Scientist: The target is a group III truncated hemoglobin from Sphaerotilaceae: MTAAASSGRQADLHGEPTREAIAQLVQAFYEDIRAHPELGPVFGAVIGDHWSAHLERMVEFWCTVMLGTHSFKGNVFGKHMQIDGVRPAHFLSWLSLWRQHTTQRFDGLARERLQQTAAGIARNLYYGYFGVFPRFRYEGTAAIDVLPD

The starting minibinder is: MSIQDLIDRAEELLRRARSGGASKAELKEIYDKLNDYWVEAFVNGRPVSRRFVRIYLRFNREIHALDV

This is the structural model for those sequences.
């Protein structure tokens, strides 16, 4: 892997997303999550005042997914299973924000992988909360419905 | 270890945990392996089975109950 010459570079010379690009995606996405009227309280109830540590864990997770770094240790979603009040609509909002940010920042196979992986994560978490597997329907970047799988 | 062996061990530990016969260290070891498998599946674009998800989520609840 060759080093990128400038900050903000989205992919290295081999077409792989850079760690910097992944960190920027994660930061921007979670800033929108925190500001979201329904998602912010849901995530805040679990994360409390540990947002910086949570963001670092999520950057390591997505680096593992996208770059194969194996830097992520621990439970991706274990604390989410401890909270009440999660609803199907929360998954639509979450996926919509992820698609907006990934569409804005990436293209090609990197975008597709980021979006497919997030949908898979959402599907598995949705099953954990509701006991059924969903299929999510989209219009552009908006997740607008949950269908039976 | 095969994914089937891992799932079988996780189910056995869940049964033992209900009777108080599973240590936190044993639970943590298997939990880490379940997490590694899940992450590896996503990195490789491989879906996970419904059985895996069900066992993972039960195990996840047990692990977090012990972290109280």
């Amino acid at each position: 892997m060759t080093a990128a010459a400038s900050s903000g570079r989205q992919a290295d010379l081999h077409g792989e997303p850079t760690r910097e690009a992944i960190a920027q995606l994660v930061q921007a996405f979670y800033e929108d999550i925190r500001a979201h009227p329904e998602l912010g309280p849901v995530f805040g109830a679990v994360i409390g005042d540990h947002w910086s540590a949570h963001l670092e864990r999520m950057v390591e997770f997505w680096c593992t997914v996208m770059l194969g770094t194996h830097s992520f240790k621990g439970n991706v979603f274990g604390k989410h299973m401890q909270i009440d009040g999660v609803r199907p609509a929360h998954f639509l909002s979450w996926l919509s924000l992820w698609r907006q940010h990934t569409t804005q920042r990436f293209d090609g196979l990197a975008r597709e992988r980021l979006q497919q992986t997030a949908a898979g994560i959402a599907r598995n978490l949705y099953y954990g909360y509701f006991g059924v597997f969903p299929r999510f329907r989209y219009e552009g970047t908006a997740a607008i419905d949950v269908l039976p799988d | 270890m095969s994914i089937q062996d891992l799932i079988d061990r996780a189910e056995e530990l869940l049964r033992r945990a209900r009777s108080g016969g599973a240590s936190k260290a044993e639970l943590k070891e298997i939990y880490d392996k379940l997490n590694d498998y899940w992450v590896e599946a996503f990195v490789n674009g491989r879906p996970v089975s419904r059985r895996f998800v069900r066992i993972y989520l039960r195990f996840n609840r047990e692990i977090h109950a012990l972290d109280v």

Colleague: All structures and effects on binding here are a model's best guesses, not measurements.

Scientist: What happens when the binder's phenylalanine 42 goes to tyrosine and histidine 64 to glutamine?

Colleague: Predicted affinity increases, making this the working design. On the binder's second helix, Tyr42 keeps the old ring's contacts with target Thr117 and Ile121 and also reaches Phe61 and Val65. Gln64 gives up histidine's hydrogen bond to target Gln82. Better hydrophobic packing may outweigh that loss, though neither swap is tested alone.

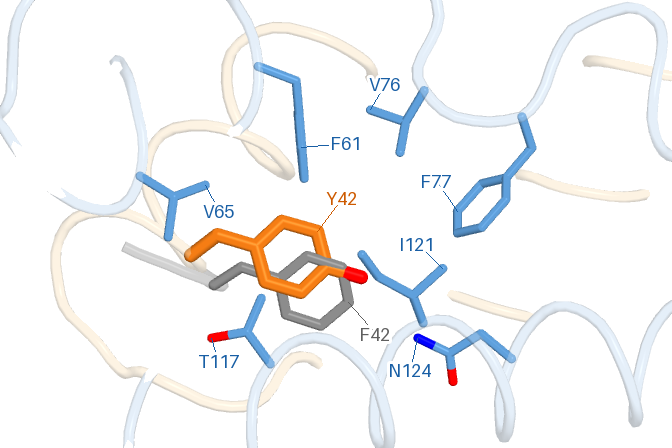
Phenylalanine 42 to tyrosine near target Phe61, Val65, Thr117 and Ile121, with the old side chain gray, the new orange and target residues blue. Dashes in these pictures mark polar contacts in a single prediction; the discussion ignores those that don't recur across predictions.

Scientist: And valine 53 to methionine, on the third helix?

Colleague: The calculation disfavors it. The longer side chain trades target Asn124 for Phe77 and Tyr127, but the binder shifts, and its Tyr42 loses contact with target Arg113 and Thr117. That displacement may be the cost, so valine stays.

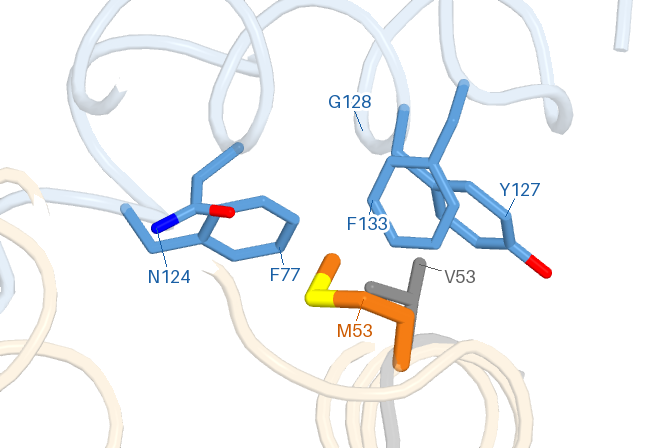
Valine 53 to methionine near target Phe77, Tyr127 and Phe133, with the old binder laid onto the new pose.

Scientist: Suppose that swap comes with arginine 15 to lysine, tyrosine 31 to aspartate and asparagine 60 to histidine?

Colleague: This candidate is expected to enhance affinity and becomes the working design. Met53 keeps valine's contacts with target Asn124 and Phe133 while adding Phe77 and Tyr127. Asp31 hydrogen-bonds to target Asn75, where tyrosine simply rested. His60 sits against target Gly78 and Met81, which asparagine only grazed. Position 15 makes no lasting contact either way. No single swap gets the credit, but methionine's value seems to depend on its company.

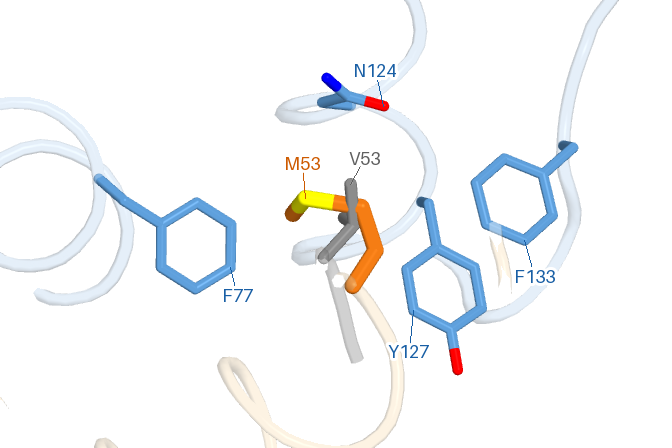
Valine 53 to methionine among target Phe77, Asn124, Tyr127 and Phe133.

Scientist: What about aspartate 31 to methionine?

Colleague: Predicted affinity decreases, so aspartate stays. Methionine only brushes target Asn75, losing the hydrogen bond, and the binder's Asn35 loses its bonds to the backbone of target Gly74 and Val76. Aspartate may help organize this polar patch.

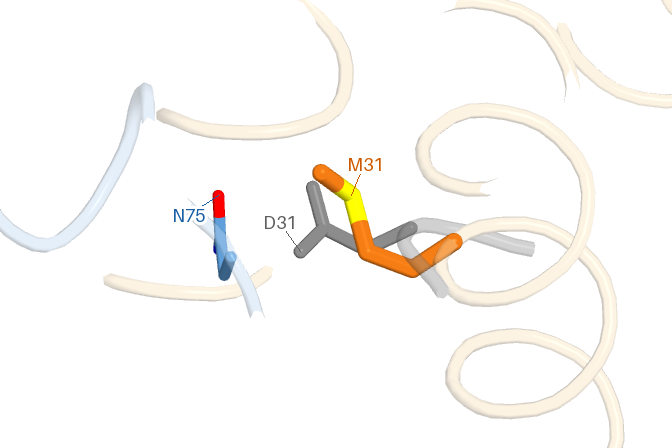
Aspartate 31 to methionine beside target Asn75.

Scientist: Asparagine 35 and leucine 57, both to phenylalanine?

Colleague: The pair is strongly disfavored and dropped. The model cannot place the binder reliably, so the new contacts are unknown. Phenylalanine cannot make Asn35's side-chain hydrogen bonds to the target backbone, and it may crowd Leu57's spot among target Phe77, Tyr127 and Gly128.

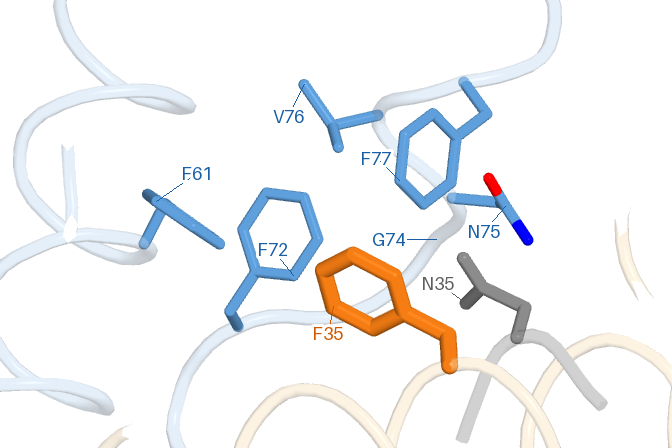
Asparagine 35 to phenylalanine near target Gly74, Asn75 and Val76.

Scientist: How about glutamate 40 to aspartate, methionine 53 to tyrosine, tyrosine 56 to glutamate and arginine 61 to tyrosine?

Colleague: Predicted affinity falls sharply, and none is kept. No dependable pose emerges. Glu40 only skimmed target His70, but Met53 and Tyr56 both touched target Phe77, and Arg61 hydrogen-bonded to the backbone of target Gly128. Disturbing these together may be too much.

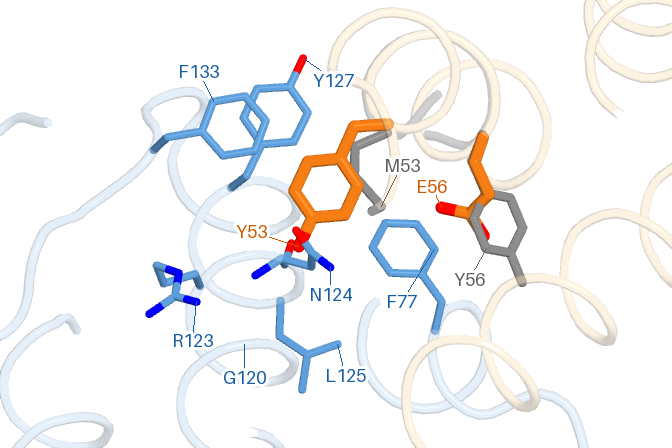
Methionine 53 to tyrosine and tyrosine 56 to glutamate near target Phe77, Asn124 and Tyr127, with the variant laid onto the earlier pose.

Scientist: Arginine 50 to leucine, by itself?

Colleague: That is expected to reduce affinity greatly, so arginine remains. The binder's placement becomes uncertain. Arg50, on the third helix, lies against target Phe133 and forms a salt bridge with Asp149. Leucine is greasy but shorter and uncharged, which suggests that reach and charge matter here.

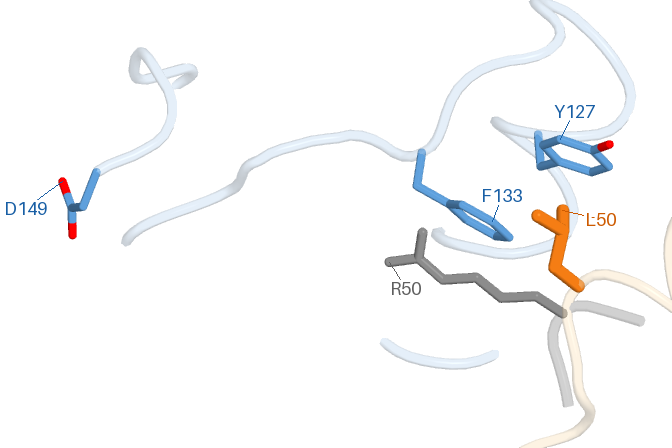
Arginine 50 to leucine near target Tyr127, Phe133 and Asp149.

Scientist: Take methionine 53 to alanine, arginine 54 to glutamine, tyrosine 56 to proline and leucine 57 to phenylalanine.

Colleague: The calculation heavily disfavors this candidate, and it is set aside. Again there is no trustworthy pose. The original residues together cover target Phe77, Tyr127 and Phe133. Alanine probably leaves a gap and proline may distort the helix, but the causes cannot be separated.

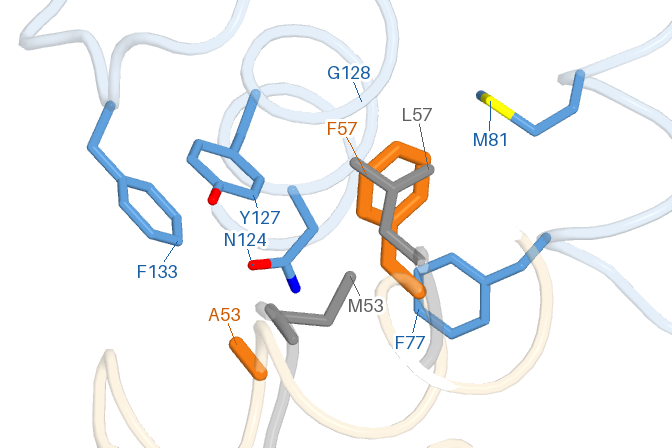
Leucine 57 to phenylalanine and methionine 53 to alanine near target Phe77, Tyr127 and Phe133.

Scientist: And leucine 57 to phenylalanine alone?

Colleague: Predicted affinity decreases, though less than in either combination, and leucine stays. The ring meets the same target residues, Phe77, Tyr127 and Gly128, but the binder's Met53 loses Tyr127. The extra bulk seems to displace a neighbor.

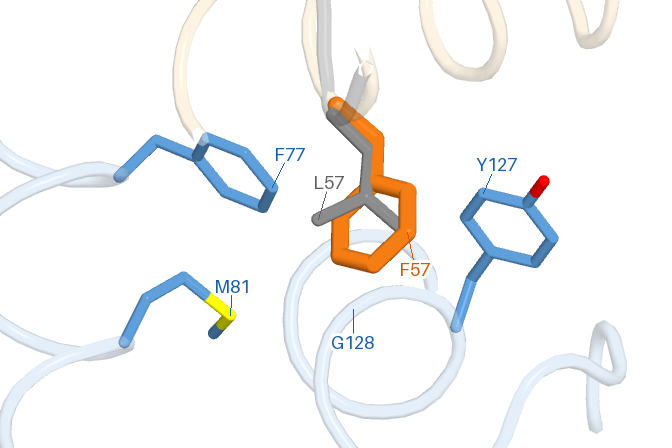
Leucine 57 to phenylalanine among target Phe77, Tyr127 and Gly128.

Scientist: What does valine 43 to alanine do?

Colleague: Predicted affinity is essentially unchanged, and the working design keeps valine. Val43 leans on target Thr64 and hydrogen-bonds to Arg113 through its own backbone, while alanine just grazes Thr64 and Val65. This side chain apparently contributes little.

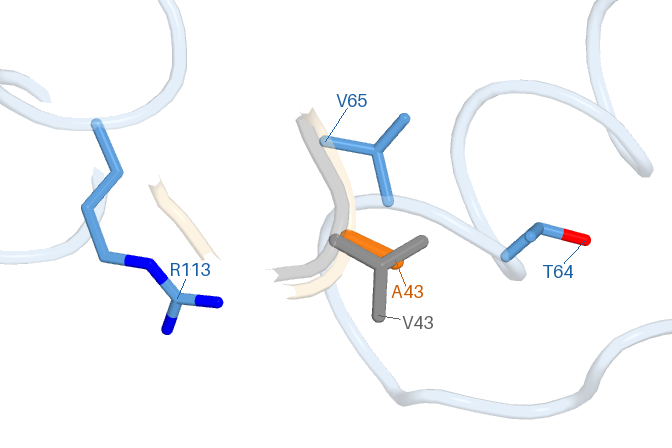
Valine 43 to alanine near target Thr64, Val65 and Arg113.

Scientist: Arginine 54 to lysine with arginine 61 to phenylalanine?

Colleague: Together they are expected to reduce affinity substantially, so both arginines stay. Lys54 retains target Tyr127 and adds Phe133, but the binder's Met53 loses both. Phe61 on the binder touches target Met81, giving up the hydrogen bond to Gly128's backbone. Either loss could matter.

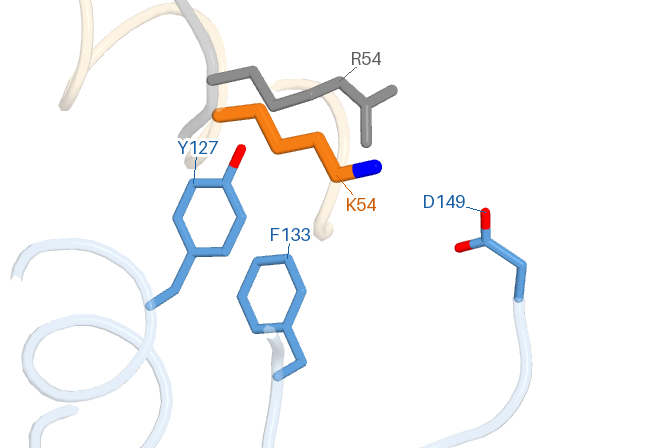
Arginine 54 to lysine near target Tyr127, Phe133 and Asp149.

Scientist: And valine 48 to leucine, in the loop before the third helix?

Colleague: The calculation favors it, and Leu48 joins the working design. Valine lightly touches target Asn124, and leucine skims both that and Arg123. Elsewhere, the binder's Trp38 gains target Phe77 and its Val43 gains Val65, while its Tyr42 loses a hydrogen bond to target Gly120. The local contacts hardly explain the gain, which may be indirect.

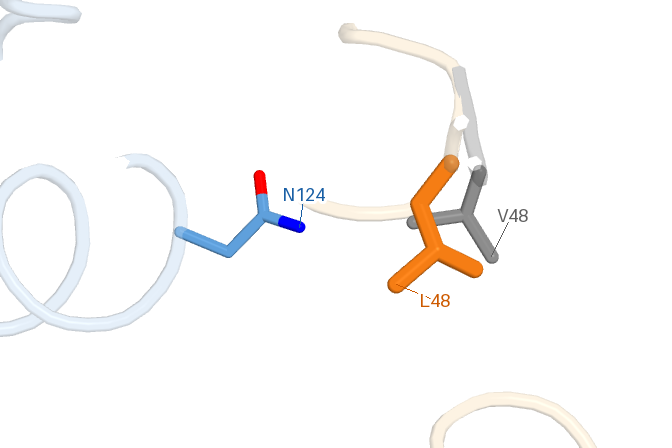
Valine 48 to leucine beside target Asn124.

Scientist: What comes of tyrosine 42 to glutamate?

Colleague: A large decrease in predicted affinity, so tyrosine stays. Glutamate preserves the hydrogen bond to target Asn124 and touches Phe61 and Ile121, but loses Thr117 and Gly120. Putting a charge against this largely hydrophobic patch is probably costly.

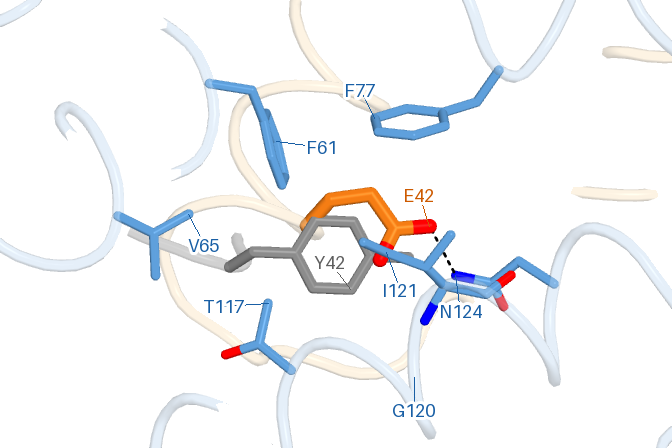
Tyrosine 42 to glutamate near target Phe61, Thr117, Gly120, Ile121 and Asn124.

Scientist: Aspartate 31 to serine, plus glutamine 64 to asparagine?

Colleague: This candidate is strongly disfavored and goes no further. Serine loses steady contact with target Asn75, and the binder's Asn35 again loses its bond to target Val76. Position 64 merely exchanges a glancing contact with target Gln82 for one with Gly78. The earlier methionine result makes losing aspartate a plausible contributor.

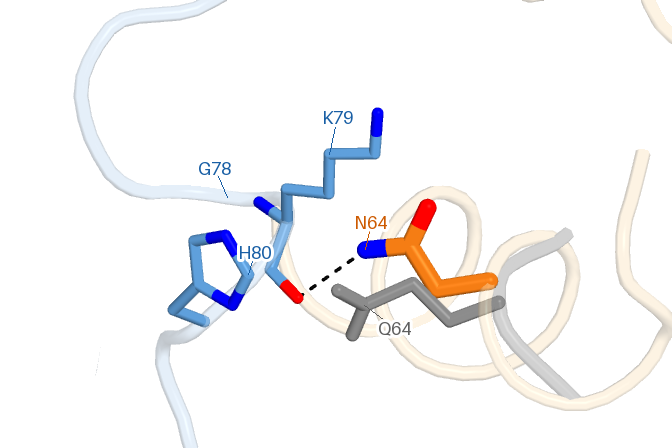
Glutamine 64 to asparagine near target Gly78, Lys79 and His80, with the old binder laid onto the new pose.

Scientist: Consider tyrosine 42 to alanine, methionine 53 to leucine, tyrosine 56 to leucine and leucine 57 to asparagine.

Colleague: Predicted affinity drops, and the working design stands. The binder shifts, and Ala42 scarcely reaches the patch tyrosine covered. Leu53 loses target Asn124 and Phe133, while Asn57 loses Tyr127 and Gly128. Leu56 gains a backbone hydrogen bond to target Asn75, apparently too little to offset the thinner packing.

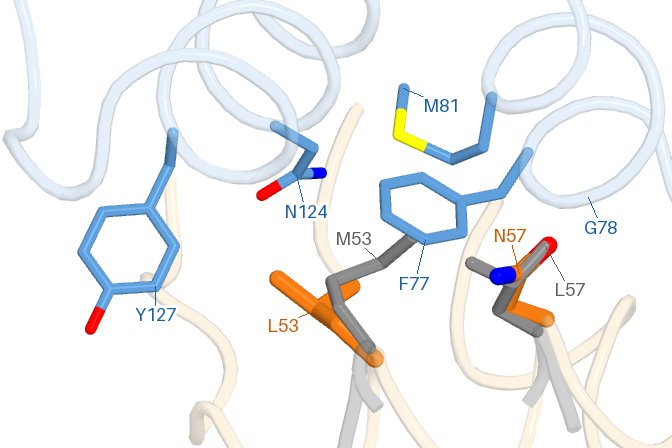
Methionine 53 to leucine and leucine 57 to asparagine near target Phe77, Met81 and Tyr127, with the old binder laid onto the new pose.

Scientist: And tyrosine 56 to glutamine?

Colleague: It is expected to enhance affinity, and it is kept. Glutamine holds tyrosine's contact with target Phe77 and adds a hydrogen bond to Asn124. The binder's Trp38 now bonds to that asparagine too, and its Tyr42 regains the bond to target Gly120's backbone. Some contacts are lost, including Trp38's with target Phe77 and Leu125, but the new polar network plausibly outweighs them.

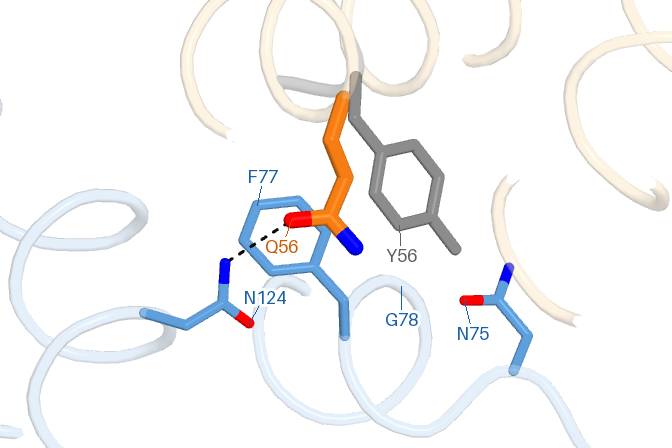
Tyrosine 56 to glutamine near target Phe77 and Asn124.

Scientist: Which design comes out best overall?

Colleague: That last one, with a confidently modelled interface and far higher predicted affinity than the start. It carries Lys15, Asp31, Tyr42, Leu48, Met53, Gln56, His60 and Gln64: MSIQDLIDRAEELLKRARSGGASKAELKEIDDKLNDYWVEAYVNGRPLSRRFMRIQLRFHREIQALDV

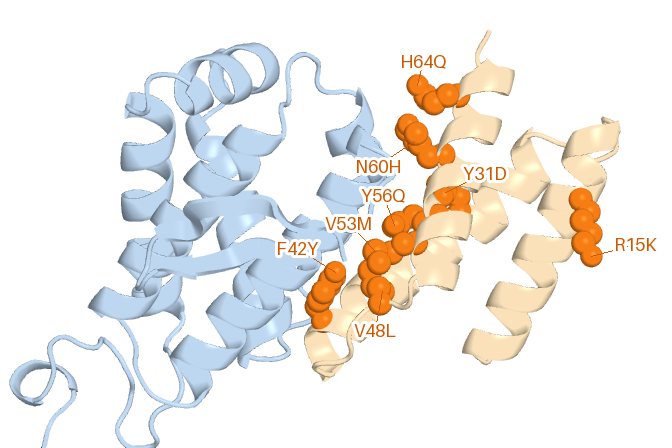
The final complex, with the target pale blue, the binder pale orange and side chains that differ from the start as orange spheres.

Scientist: So what does this target want from a binder?

Colleague: The predictions favor aromatic residues at binder positions 38 and 42, against the target patch around Ile121, although Trp38 itself is never varied. Along target Phe77, Tyr127 and Phe133, they favor nonaromatic hydrophobic side chains: leucine at 57 and, in the right company, methionine at 53, with His60 alongside.

Around that core, they favor Arg50 pairing with target Asp149, Gln56 bonding to target Asn124, and Asp31 and Asn35 near target Asn75. Leucine is preferred to valine at 48, while 43 tolerates alanine. The calculation argues against a negative charge at 42, phenylalanine at 57, giving up Arg50 or Asp31, and replacing Arg54 and Arg61 together.